User: The target is signal recognition particle 19 kDa protein from a Candidatus Bathyarchaeota archaeon.

Target sequence: MRRRDEIVLWPAYFDLTKTRSQGRRVPKKLAKANPSVDDIAKALQSLNVPHRIVPDAAYPRIPYERKGMILVKKVMPKNKFIKEVAAKIESSRSISGARKT

Starting nanobody, numbered sequentially along the chain: QVQLVESGGGLVQAGGSLRLSCAASRRSLDYAQMAWFRQAPGKEREFVAKISWDGSSTTYGDSVKGRFTISRDKGKNTVYLQMDSLKPEDTAVYYCAAAEWYYNDNSESEFDYWGQGTQVTVSS

Predicted complex (target, then binder):
Amino acid sequence: MRRRDEIVLWPAYFDLTKTRSQGRRVPKKLAKANPSVDDIAKALQSLNVPHRIVPDAAYPRIPYERKGMILVKKVMPKNKFIKEVAAKIESSRSISGARKT
Amino acid sequence: QVQLVESGGGLVQAGGSLRLSCAASRRSLDYAQMAWFRQAPGKEREFVAKISWDGSSTTYGDSVKGRFTISRDKGKNTVYLQMDSLKPEDTAVYYCAAAEWYYNDNSESEFDYWGQGTQVTVSS
């Protein structure tokens, strides 16, 4: 059972390949094609936000996609937080790509 | 139900090396933050090292920094502690610990699962 101060982040929230009705919750310019819980967790780690990876969870709107979810301690309003996480995912990709390691 | 099993402890001379291993019995810990703590006789349990779920972030206690190395395979539930340049003051029971929640804190209270410990004895 999820505690009241916890929120769920689903990969679909950040997924460029999904429509908003399919669960995307950020503008396409902040979205990534086929994001993973790994991508989200690395962003949360960089933001120093407590989180827990649940790798086997299925998003209810797409129950055959078992891409996992992440539980997060709520630190700000959810819609603003989701955009902050999306921006960090994109920033981390840019840094990683520039290093080419 | 959840078991962490340490191995690799023993007796070693000062200046020597040991490698500890810790394996978790549950797949749910493949994404856990893993750590080593130690407790010498008559002392409080002391943080030694921790590693993030993917191995990309490591933290060490001041007394072991530069001598000990924590590692793991990405997304695996096995963690290692390479202990080099061992000193008699490193003598302790070494405990493996795991937390499903990532916190940027080295307190033992942040870890939910603990092993039984393995004895490391460093003779002078």

Expert: All structures and binding changes here are computed predictions, not experimental observations.

User: Is this binder improved by N104L?

Expert: It appears not; predicted binding worsens. In the binder's CDR3 loop, N104 rests against target N48 and hydrogen-bonds to it. Leucine keeps the packing but cannot form that bond, and seems to offer nothing in return.

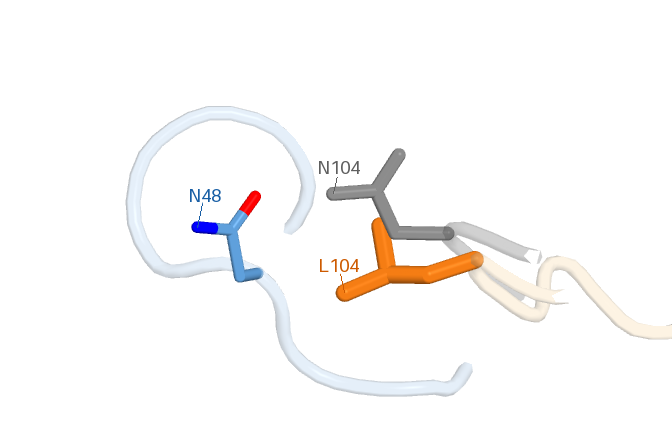
N104L beside target N48, with the old side chain gray, the new one orange and the target blue. Only one of the repeated predictions is pictured each time, with dashes for its possible hydrogen bonds; the text follows the consensus of the predictions, so the two can differ.

User: How does Y31H+S57L+Y102I look for binding?

Expert: Unremarkable, with predicted binding about the same, so the start remains the reference. In CDR1, H31 meets target I53 and P55 as tyrosine does. In CDR2, L57 gains packing against target Q45, while I102 in CDR3 gives it up but keeps the backbone hydrogen bond to target H51. The gain and loss may cancel.

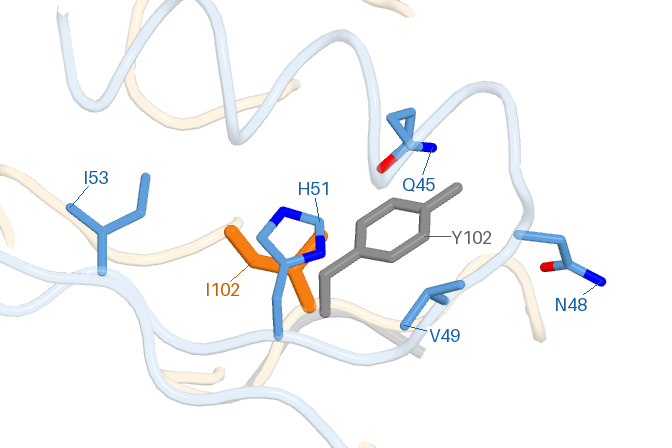
Y102I with target Q45, N48, V49, H51 and I53.

User: Predict the consequence of S56L for target engagement.

Expert: Probably stronger engagement, and this variant becomes the reference. S56 in CDR2 has no stable contact, and leucine only grazes target K42. Elsewhere, binder K74 gains a salt bridge to target D38, so the benefit may be indirect.

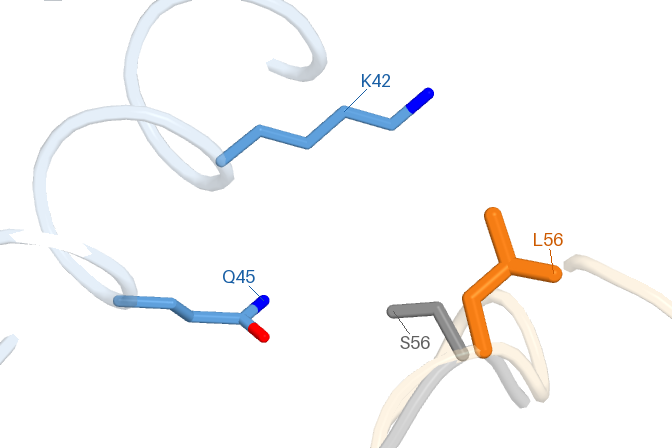
S56L with target K42 and Q45.

User: Is S52N+W53Y+E110D a help, a hindrance or neither?

Expert: Neither, by the prediction, so the reference stays. In CDR2, Y53 keeps tryptophan's packing against target D38 and I53, adding a hydrogen bond to D38 and contact with target A41. Binder position 52 still only brushes target Q45, and position 110 in CDR3 has no lasting contact. The extra contacts bring no net gain in this combination.

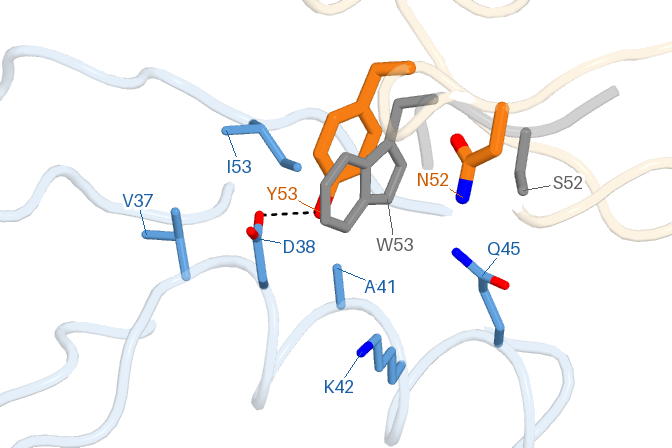
W53Y and S52N with target D38, A41, K42, Q45 and I53.

User: Does D54E strengthen the binder's hold on the target?

Expert: No, modelled binding gets weaker. D54 in CDR2 lightly touches target K42, whereas the longer glutamate lies against target D38, which is also negative. Binder K74 loses its salt bridge, and binder Y31 loses contact with target I53. Disturbing these neighbours may be the cost, with repulsion adding to it in this pose.

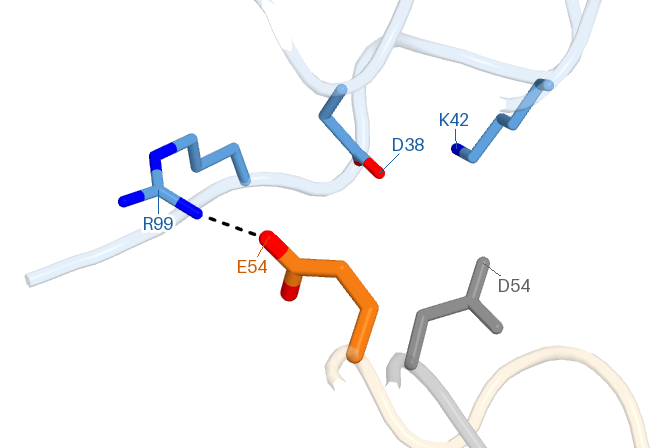
D54E with target D38, K42 and R99.

User: Is the binder improved by S52Y?

Expert: It appears so in the prediction, and S52Y joins S56L in the reference. Where serine hardly reaches target Q45, tyrosine lays its ring against target Q45 and H51 and hydrogen-bonds to H51 and the backbone of target A41. It probably fills space that serine leaves empty. Nearby, binder S57 gains a hydrogen bond to target Q45, and binder D54 settles against target K42.

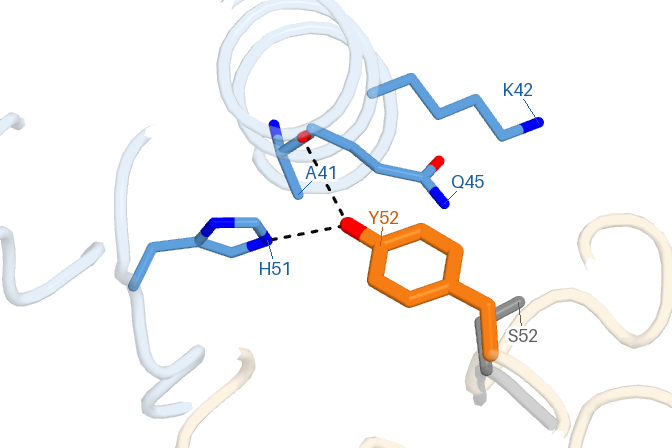
S52Y with target A41, K42, Q45 and H51.

User: How does Y52I+S57N+Y103E look for binding?

Expert: Very poor; predicted binding deteriorates sharply. I52 and N57 lose the contacts with target A41, Q45 and H51. The binder adopts a different pose, in which CDR3 position 103 leaves target P50 and hydrogen-bonds to target Y13 and Y59. Losing the CDR2 contacts plausibly matters, but no single change can be blamed.

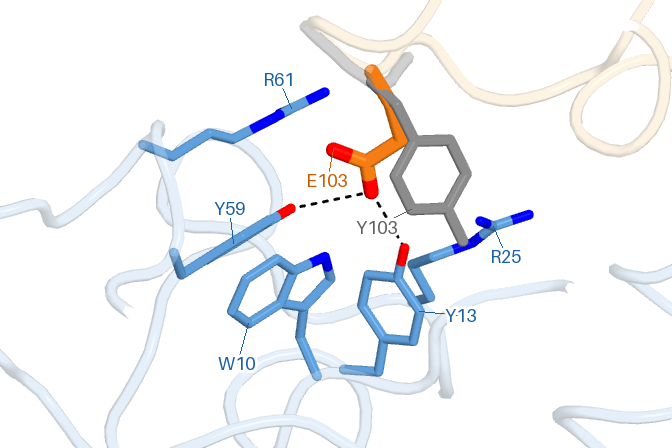
Y103E with target W10, Y13, R25, Y59 and R61, the old binder superimposed on the new pose.

User: What should Y31G do to target engagement?

Expert: It is expected to weaken it. In the reference, Y31 lies against target I53 and P55 and hydrogen-bonds to target D38. Glycine, with no side chain, only skims that surface. Binder D30 and Y52 pick up some packing there, apparently too little to replace the ring.

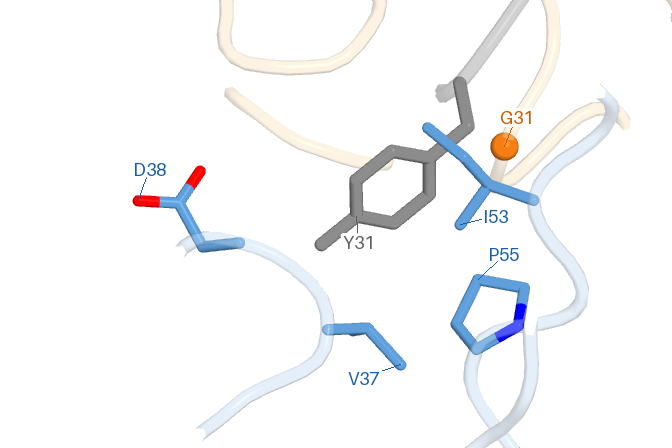
Y31G with target V37, D38, I53 and P55.

User: What is your verdict on D54E now that the binder carries Y52?

Expert: A hindrance to predicted binding again. D54 rests against target K42, while glutamate this time finds no steady partner, so repulsion from target D38 cannot explain both results. Binder Y31 again loses target I53, and binder Y52 loses its bond to target A41. The common thread seems to be disruption of neighbouring contacts.

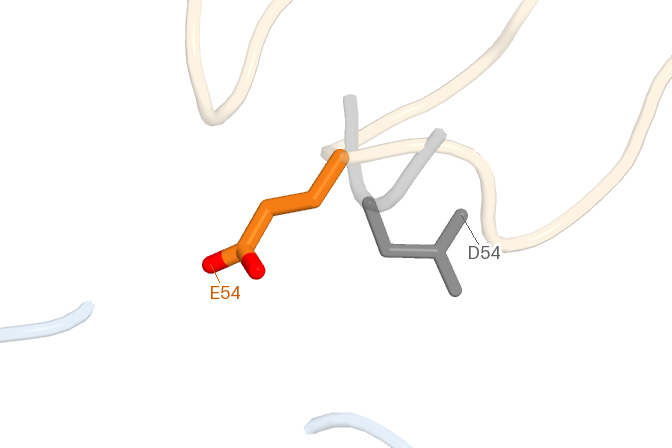
D54E, with the old binder superimposed on the new pose.

User: Does Y52N strengthen the hold on the target?

Expert: No, computed binding gets weaker. Asparagine hydrogen-bonds to target Q45, but gives up tyrosine's packing and its bonds to target A41 and H51. A short polar side chain apparently cannot span this site as the aromatic ring does.

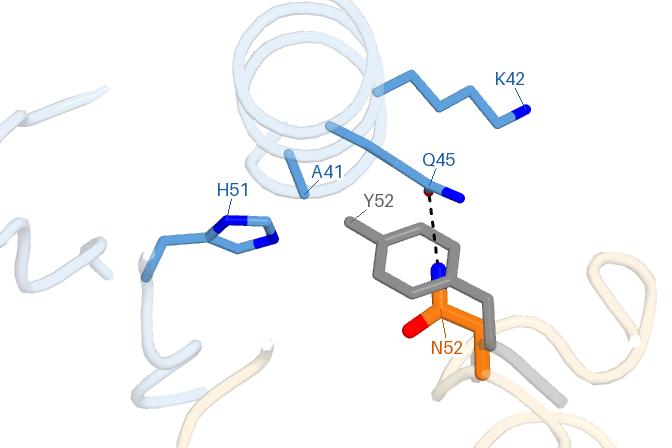
Y52N with target A41, K42, Q45 and H51.

User: Does Y103F improve the binder?

Expert: It appears not; predicted binding hardly changes, and the reference keeps tyrosine. Both rings sit against target P50, suggesting that the aromatic contact with proline matters more than the hydroxyl.

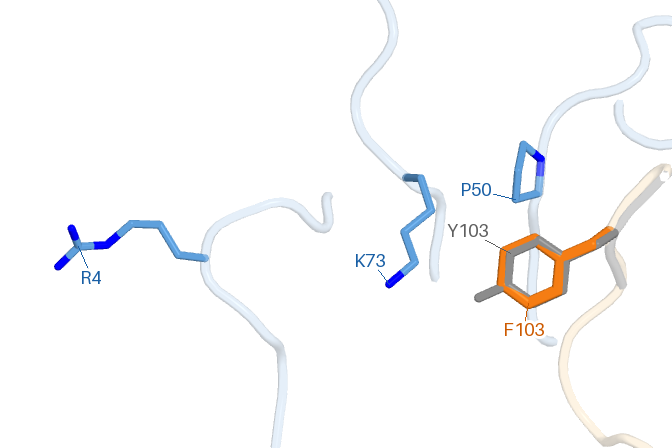
Y103F with target R4, P50 and K73.

User: How does S57G look for binding?

Expert: Very poor, with a large predicted loss. Serine's hydrogen bond to target Q45 disappears, as does binder Y52's bond to target A41, and binder D54 shifts from target K42 toward the like-charged target D38. Serine may help position CDR2 around Y52, support that flexible glycine would not provide.

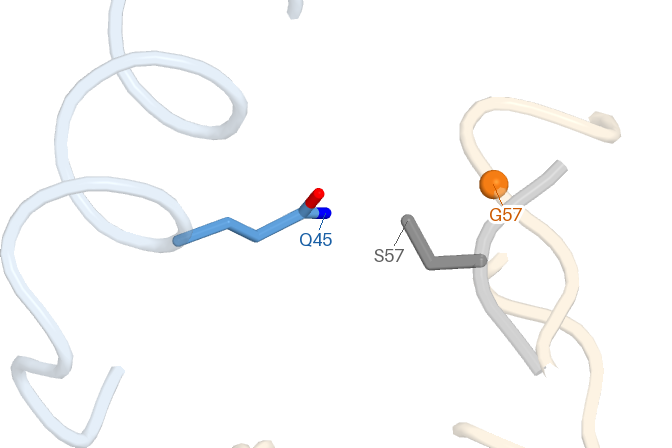
S57G with target Q45.

User: Predict the consequence of W53Y+N104P+E110H for target engagement.

Expert: Probably stronger engagement, and all three changes enter the reference. Y53 keeps tryptophan's packing against target D38, A41 and I53, loses contact with target K42 and adds a hydrogen bond to D38. P104 stays against target N48, trading the hydrogen bond for packing against target P50, a compensation leucine lacks. Binder position 110 still makes no stable contact. The new bond or the new packing could help, but no variant isolates either.

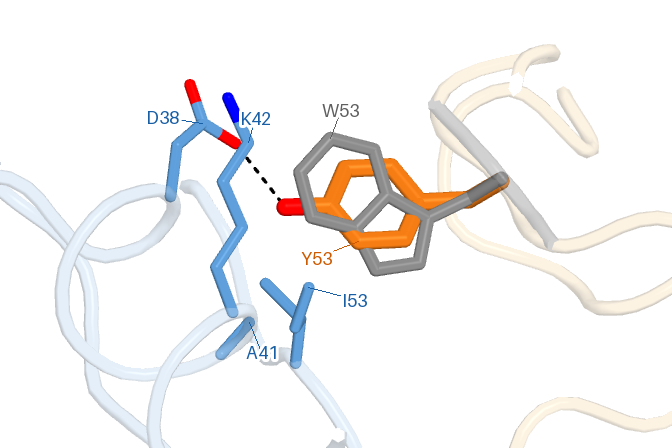
W53Y with target D38, A41, K42 and I53.

User: Would Y53D be a help, a hindrance or neither?

Expert: A major hindrance, as modelled. Aspartate loses all of tyrosine's contacts with target D38, A41 and I53, and binder Y52 loses its bond to target A41. A short, negative side chain is probably ill suited to a partly hydrophobic patch beside an acidic residue.

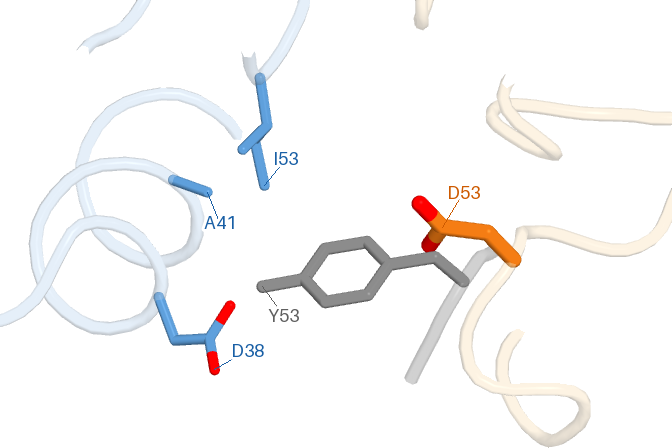
Y53D with target D38, A41 and I53.

User: Does Y52K+Y53D+D54T tighten the binder's grip?

Expert: No, predicted binding gets far weaker. K52 still reaches target H51 but loses target A41 and Q45, while D53 and T54 only brush the surface. Binder Y31 also leaves target I53 and P55. Y53D alone causes a large loss, so the share of the other changes is unclear.

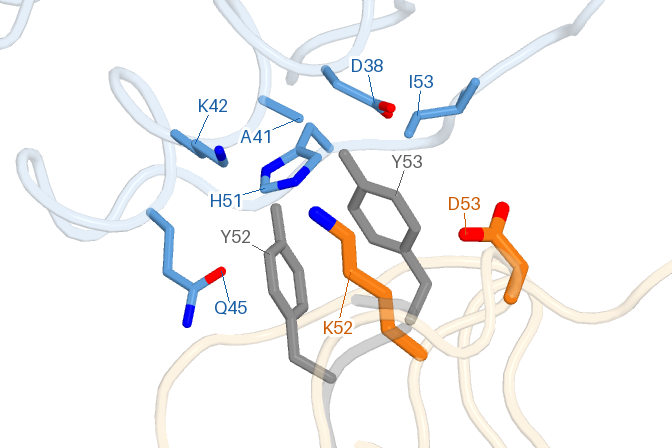
Y52K and Y53D with target D38, A41, Q45, H51 and I53.

User: Is the binder improved by Y31H+Y53Q+S57W?

Expert: It appears not; modelled binding worsens greatly. H31 keeps contact with target I53 and P55. Q53 still hydrogen-bonds to target D38 but lacks the ring's packing. W57 keeps a bond to target Q45 and presses against it, while binder Y52 loses its hold on target Q45 and A41. Lost packing and crowding are plausible causes, though they cannot be separated here.

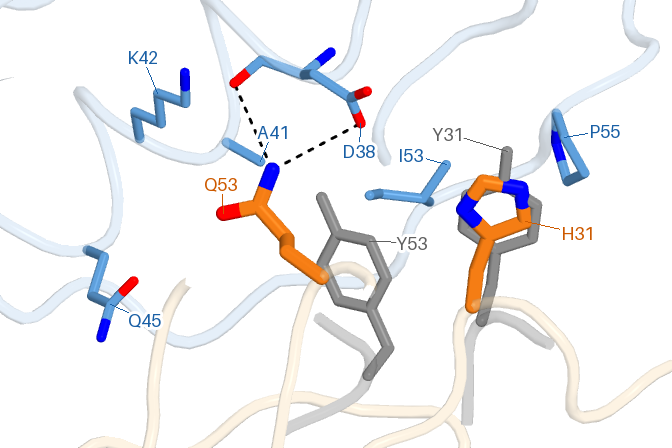
Y53Q and Y31H with target D38, A41, I53 and P55.

User: How does W101F+Y102T+P104E look for binding?

Expert: Very poor; predicted binding falls steeply. In the reference's CDR3, W101 nestles among target E6, P50, H51, R52, L71, V72 and K73. Binder Y102 meets target Q45 and H51, and binder P104 meets target N48 and P50. The variant cannot be placed reliably on the target, so its contacts are unknown. Shrinking the aromatic side chains may remove an anchor, but the changes are only tested together.

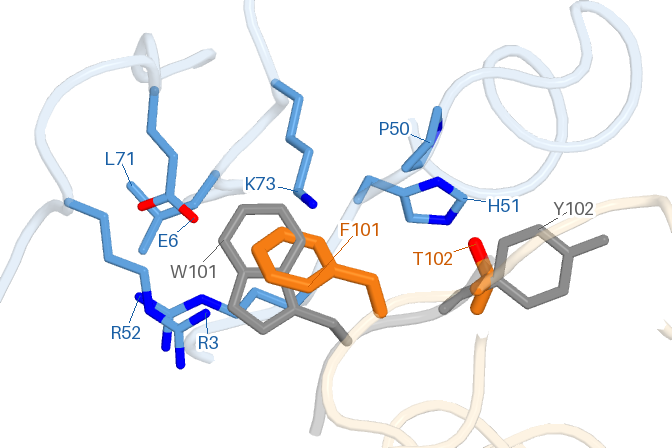
W101F and Y102T with target E6, P50, H51, R52, L71 and K73.

User: Which design comes out best overall?

Expert: The one carrying S52Y+W53Y+S56L+N104P+E110H. It is predicted to bind far better than the start, with a confidently modelled interface.

Final sequence: QVQLVESGGGLVQAGGSLRLSCAASRRSLDYAQMAWFRQAPGKEREFVAKIYYDGLSTTYGDSVKGRFTISRDKGKNTVYLQMDSLKPEDTAVYYCAAAEWYYPDNSESHFDYWGQGTQVTVSS

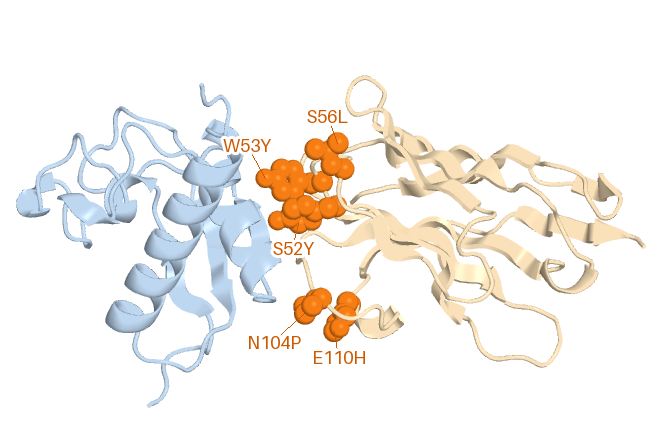
The whole final complex, with the target pale blue, the binder pale orange and side chains that differ from the start as orange spheres.

User: What does this target want from a binder?

Expert: The predictions favor tyrosines at binder positions 52 and 53, combining ring packing with hydrogen bonds across the target's helix (D38, A41, Q45) and strand (H51, I53). Around them, they favor the binder's small, polar S57 bonding to target Q45, leucine at 56, aspartate over glutamate at 54, and a ring at 31 against target I53 and P55.

In CDR3, the favored design keeps the broad contact of W101, the salt bridge from E100 to target R52 and the backbone bond from Y102 to target H51, although none of these residues is changed alone. Tyrosine or phenylalanine at 103 suits target P50, and proline at 104 works in combination.

The predictions argue against glycine at binder positions 31 or 57, short polar residues at 52, aspartate at 53, leucine at 104, and combining smaller residues at 101 and 102 with glutamate at 104.